Q: How does a small protein grip a helical surface where oily side chains and glycines lie among charged groups? It has to cover the greasy parts without leaving a charge stranded away from water. That is the problem on this target, a hemerythrin-like domain-containing protein from Alphaproteobacteria.

The target sequence is: MNHLSLHILQTLHQEHLAIMSLLERLEDLLGQNGPDRAPASDSGQIKGILEELVNVMENEISNHYAFEEGHLFPRFSQLADAGIPMMLKGEHDAIRPLAKRITELARAALAGGFTAETWREFHSFGMELVEREVFHVQKEEMGFLPGLQHMLDPAEDPALVAAYAAIKNGG

The starting minibinder, 83 residues long, is: MEEIVEELFEELEELLKGYSPELAKEVRPAIRRARKNGSKEDLIFLLRMLIFALKNGDEEMVENIIKMWSKEIEIEEEEEEED

The two are predicted to dock like this:
Amino acid sequence: MNHLSLHILQTLHQEHLAIMSLLERLEDLLGQNGPDRAPASDSGQIKGILEELVNVMENEISNHYAFEEGHLFPRFSQLADAGIPMMLKGEHDAIRPLAKRITELARAALAGGFTAETWREFHSFGMELVEREVFHVQKEEMGFLPGLQHMLDPAEDPALVAAYAAIKNGG
Amino acid sequence: MEEIVEELFEELEELLKGYSPELAKEVRPAIRRARKNGSKEDLIFLLRMLIFALKNGDEEMVENIIKMWSKEIEIEEEEEEED
């Protein structure tokens, strides 16, 4: 990975690491339990994965995408290339409904366990979410964040940090 | 879509003239594999990121992009393994 010196980029990078860790555990769960073999949602491990999934999808990913779209994509478009932000935005738009649906299924499972039907749907949406979000994060880690490191004026870093904090508090 | 790919490829080749032949020998095979095995959207993203990296003179970024993309493309292949 390229070195990221700006605090706002380090923050996004840390969020990517956390998201990747969650997606690895979700992928393991989906691999250990095929679409026809619902696991017991009251196990401590599975409950922990579901709780973290709800929190990350509703709070961290939503705020993360909004910040990139509102503050980083416009800067990248103006200073370098509009094509890259356009493609990343398209990926956000594809991922958002997956995140919403998997969150609904996870909450239902936390409340009353999986049925055969809800597990099959969770498994299907979960596999798609893992595939799309992993590749999306990789594109940002290997290209977009190092690109921003080249482009952003270090003097903007405190303002960008404050803008992201505002999204998290009111957004 | 094919027209934008050719435009990006031409721009990439022009930028590579400013770099060592060794770098070009790494970049071109990665693009060929992505063109053969990846979606057109993924190929366009790869080309745009490589062009950006070359415009900024960041060869480490180029290497990292190639390594990541080559790994993802190899996973999607169904043909014989590379030696």

A: Every structure and outcome here comes from computation, not measurement. Each candidate is built on the current lead and compared with it, beginning with that minibinder.

Q: The first candidate changes the binder's F to E at position 45 and N to Q at position 56, both in helix 3. F45 lies against target I84, M87, L88 and K139, and N56 against target H150. Does the pair hurt or help binding?

A: It hurts badly in the prediction, and no reliable bound structure emerges. Putting a charge into an oily patch is a plausible cause, but the two mutations cannot be separated here.

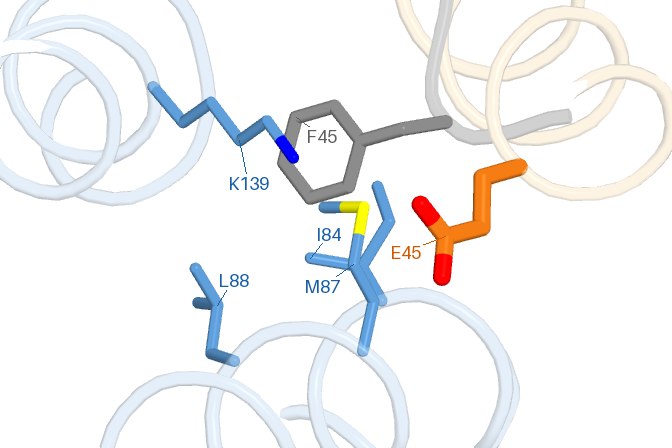
F to E at binder position 45 near target I84, M87, L88 and K139, with the old side chain gray, the new one orange and target residues blue. Only one of the repeated predictions is pictured each time, with dashes for its possible hydrogen bonds; the discussion ignores those that don't recur across predictions.

Q: Suppose F to E at position 45 comes with W to Y at position 69, in helix 4, where the tryptophan touches target F135 and K139. Is binding preserved, improved or reduced?

A: Predicted binding is greatly reduced, again without a trustworthy placement. Suspicion falls on the shared glutamate, though it is not tested alone.

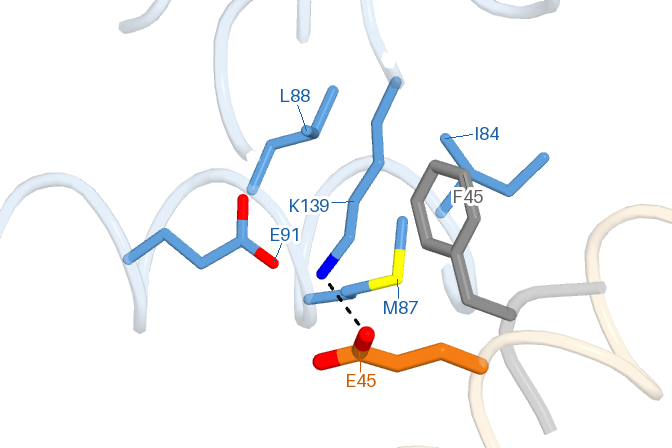
F to E at binder position 45, near target I84, M87, L88, E91 and K139.

Q: Binder M61, in helix 4, rests on target G143 and P146. Would M to I at position 61 bind better or worse than the current lead?

A: Neither; it is predicted to be about the same and is not kept. I61 retains target P146 but loses G143, and binder F52 and D58 stop resting on target H150. Those contacts may contribute little.

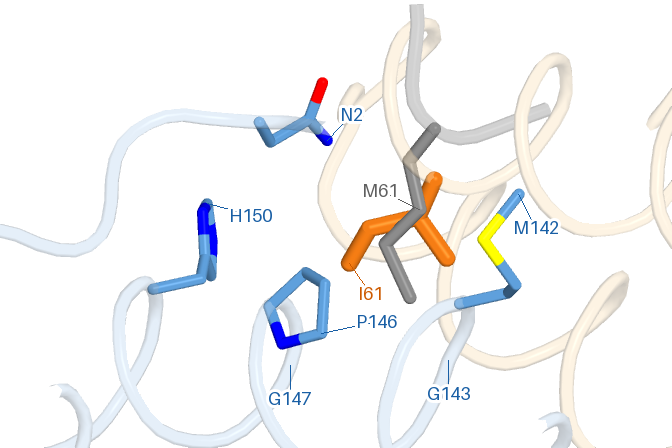
M to I at binder position 61, near target G143, P146 and H150.

Q: Binder R48, in helix 3, forms a salt bridge with target D81 and lies along G83 and I84. Does R to Q at position 48 strengthen the hold?

A: No, modelled binding gets far weaker, and the complex is too uncertain to read. Glutamine is shorter and neutral, so it probably replaces neither arginine's charge nor its reach.

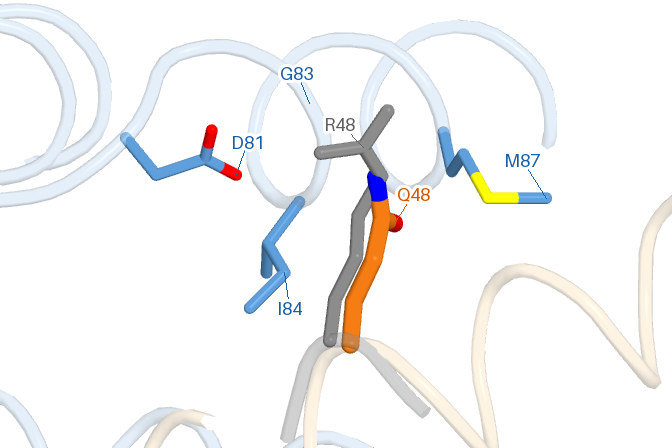
R to Q at binder position 48, near target D81, G83 and I84.

Q: Is binding gained or reduced with R to H at position 48, replacing that same partner of target D81?

A: Reduced, by the prediction. H48 hydrogen bonds to target D81 and touches I84, but the salt bridge and G83 contact go, and binder F52 leaves target H150. A mostly neutral histidine seems only a partial substitute.

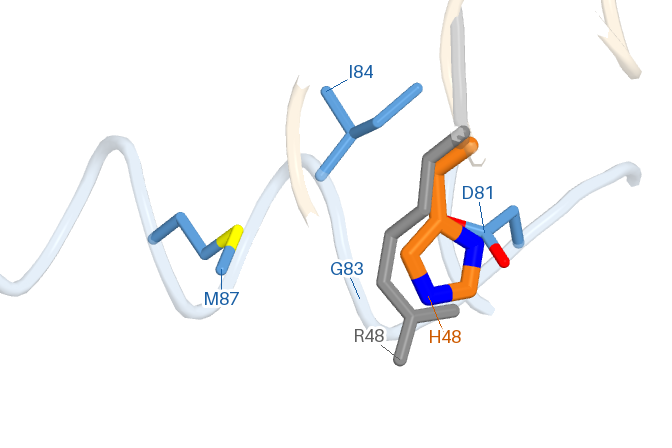
R to H at binder position 48, near target D81, G83 and I84.

Q: Take F to S at position 52 with N to M at position 64. Binder F52, in helix 3, meets target F76, A80, G147 and H150, while N64, in helix 4, only grazes target M1, N2 and M142. Would these likely compromise the hold?

A: Yes, the computed loss is severe, with no dependable binding arrangement. Serine probably leaves the ring's hydrophobic seat empty, although the methionine may share the blame.

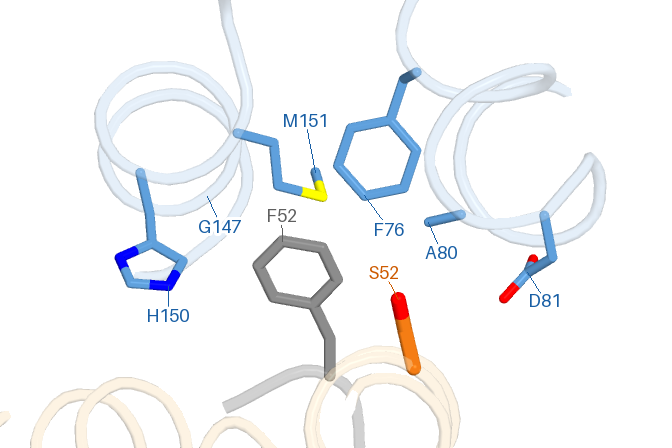
F to S at binder position 52, near target F76, A80, G147 and H150.

Q: Back at the arginine that pairs with target D81, does R to M at position 48 hurt or help?

A: It hurts predicted binding. M48 still lies along target G83 and I84 but cannot form the salt bridge. Together with glutamine and histidine, this suggests that packing recovers part of arginine's contribution and that the charge matters too.

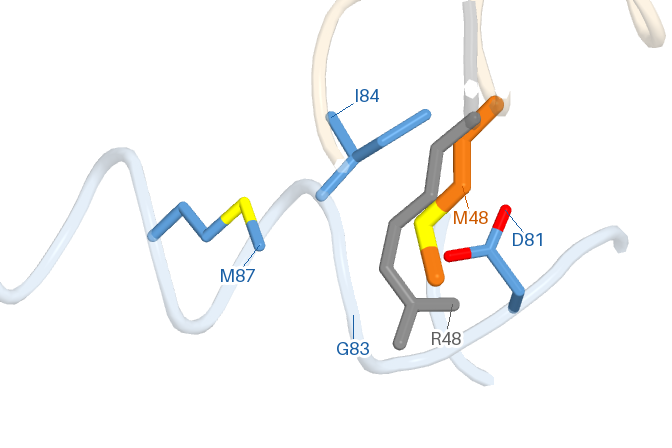
R to M at binder position 48, near target D81, G83 and I84.

Q: Is binding preserved, improved or reduced following F to Y at position 52, the ring seated against target F76, A80, G147 and H150?

A: Sharply reduced in the prediction, leaving no credible structure to inspect. Tyrosine adds only a hydroxyl, so the site may lack either room or a hydrogen bond partner for it.

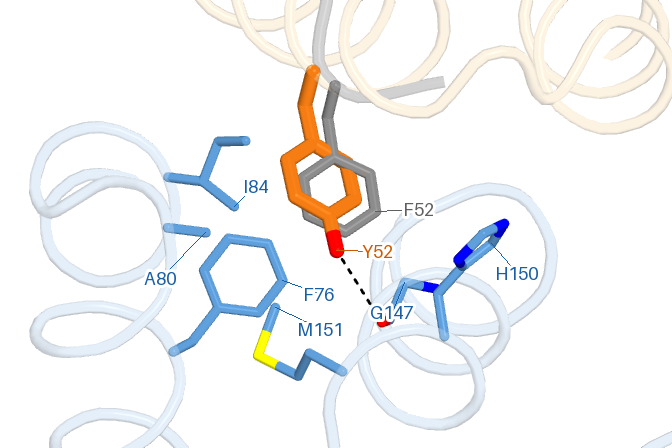
F to Y at binder position 52, near target F76, A80, G147 and M151.

Q: Now combine M to I at position 61 with M to L at position 68. In helix 4, binder M61 touches target G143 and P146, and binder M68 touches target Q138 and M142. Would this bind better or worse?

A: Better, as computed, and both mutations enter the current lead. I61 keeps target P146, while L68 meets target F135, Q138 and K139. Binder E60 reaches target N2, and binder N64 hydrogen bonds to the backbone of target M142. Binder D42 and F52 lose target F135 and H150, respectively. Since I61 alone changes little, leucine probably drives the gain, by itself or together with I61, perhaps by reseating the helix.

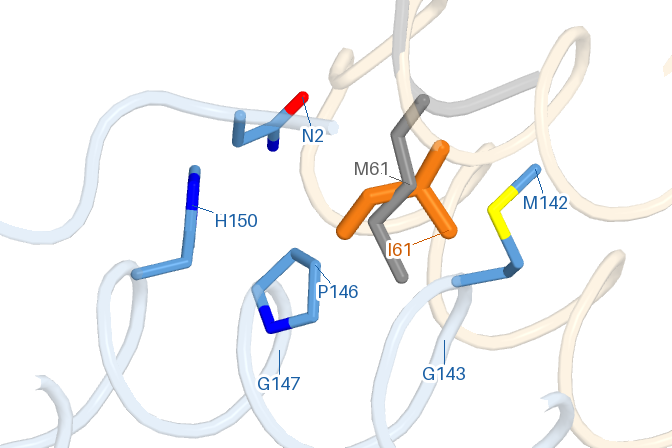
M to I at binder position 61, near target N2, M142, G143 and P146.

Q: Binder I75, in helix 5, has no lasting contact with the target. Does I to R at position 75 strengthen the hold?

A: No, predicted binding stays roughly level, and the mutation is not kept. Arginine finds no stable partner either, presumably because it lies outside the interface.

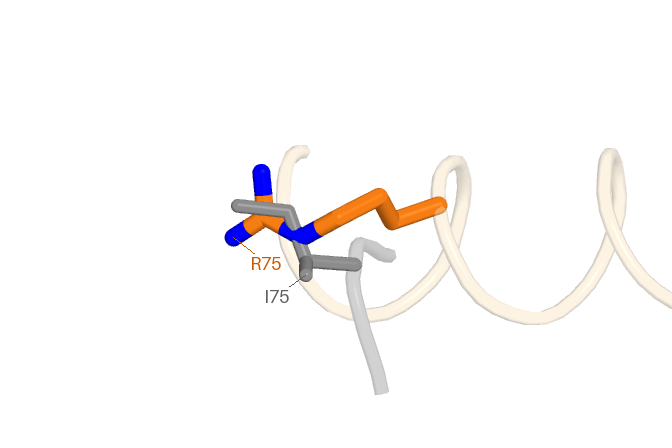
I to R at binder position 75, with the old binder laid onto the new pose and no target residue close enough to draw.

Q: In the current lead, F45 touches target M87, L88 and K139. Is binding gained or reduced with F to Y at position 45?

A: Modelled binding is reduced. Y45 keeps target M87 and K139 and hydrogen bonds to the K139 backbone, but loses L88. The new bond apparently does not repay the lost packing and the cost of taking a hydroxyl out of water.

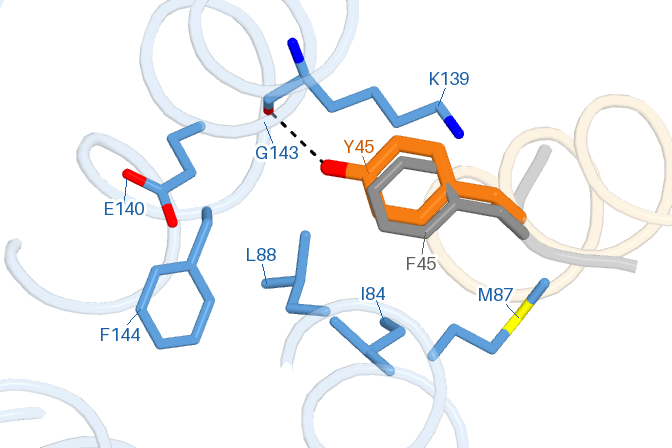
F to Y at binder position 45, near target M87, L88 and K139.

Q: Binder K67, in helix 4, just brushes target M142. Would K to S at position 67 likely compromise the hold?

A: Unlikely; the hold is expected to tighten, and this becomes the current lead. Serine hardly meets M142 either, but binder D42 regains target F135 and binder I65 settles against target M142 and G143, while binder E60 loses target N2. The benefit looks indirect, since serine's own contacts do not explain it.

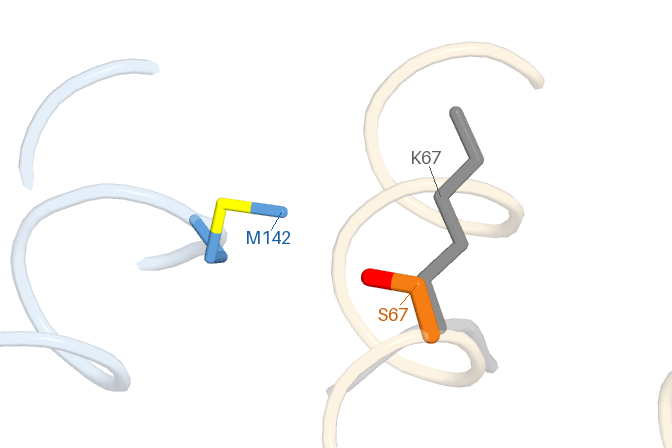
K to S at binder position 67, near target M142.

Q: Does F to Q at position 45, replacing the ring against target M87, L88 and K139, hurt or help?

A: It hurts greatly in the prediction, and the binder cannot be placed with any certainty. Glutamine is neutral, so charge is probably not the whole problem with glutamate. Every replacement tried here is more polar than phenylalanine, and tyrosine, which keeps a ring, costs least.

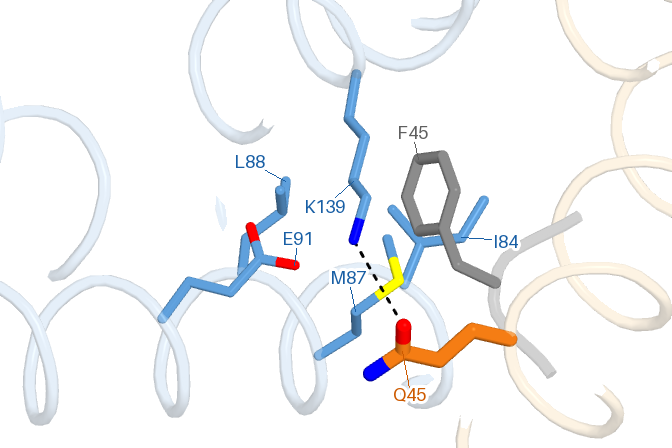
F to Q at binder position 45, near target I84, M87, L88 and K139.

Q: Binder I65, in helix 4, now rests on target M142 and G143. Is binding preserved, improved or reduced following I to E at position 65?

A: Improved, according to the prediction, so E65 joins the current lead. It only skims those target residues, while binder F45 regains target I84 and binder L68 loses target M142. Better seating of F45 might contribute, but the contacts give no clear explanation.

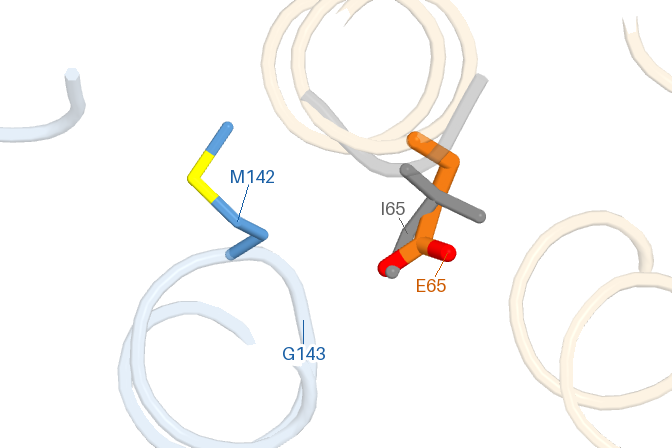
I to E at binder position 65, near target M142 and G143.

Q: Binder L68 now touches target F135 and Q138. Would L to I at position 68 bind better or worse than the current lead?

A: Neither; computed binding is about the same, so leucine stays. Isoleucine keeps those contacts and adds target M142, suggesting that either branched shape fits.

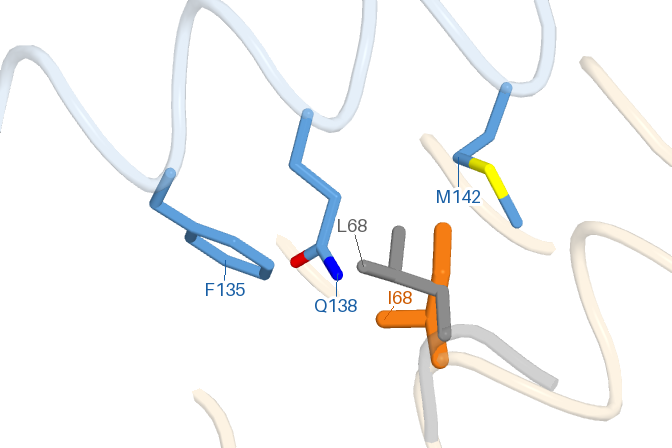
L to I at binder position 68, near target F135, Q138 and M142.

Q: Binder N56 now hydrogen bonds to target H150 and leans against it, while binder I75 still lacks a steady partner. Does N to L at position 56, with I to R at position 75, strengthen the hold?

A: No, predicted binding stays about where it is, and neither is kept. L56 touches target H150 without the hydrogen bond, and R75 remains unengaged. Binder F52, D58 and L68 pick up target I84, H150 and M142, respectively. Either the bond matters little or the added packing offsets its loss.

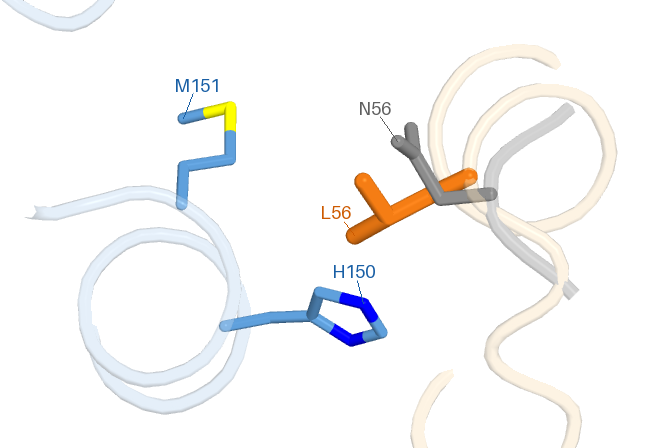
N to L at binder position 56, near target H150 and M151.

Q: Which design comes out best overall?

A: The one carrying M to I at position 61, I to E at position 65, K to S at position 67 and M to L at position 68, all in helix 4. It is predicted to bind far better than the start, with a confidently modelled interface.

Its sequence is: MEEIVEELFEELEELLKGYSPELAKEVRPAIRRARKNGSKEDLIFLLRMLIFALKNGDEEIVENEISLWSKEIEIEEEEEEED

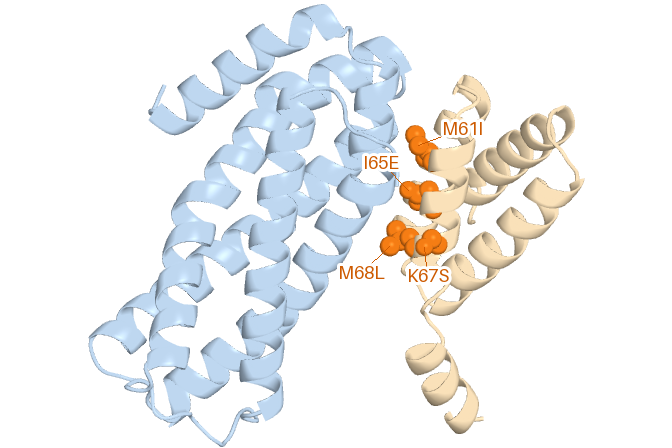
The whole final complex, with the target pale blue, the binder pale orange and side chains that differ from the start as orange spheres.

Q: What does this target want from a binder?

A: The predictions favor three anchors on binder helix 3: phenylalanine at 45 against target I84, M87, L88 and K139; arginine at 48 pairing with target D81; and phenylalanine at 52 against target F76, A80, G147 and M151. They disfavor neutral replacements for the arginine and polar replacements for either ring, even tyrosine.

Helix 4 offers room for tuning. The predictions favor leucine or isoleucine at 68 beside target F135 and Q138, in the company of binder I61 against target P146. At the margin they prefer glutamate to isoleucine at 65 and serine to lysine at 67, for uncertain reasons. They give little reason to alter position 75, or to chase an extra hydrogen bond at the expense of an anchor's fit.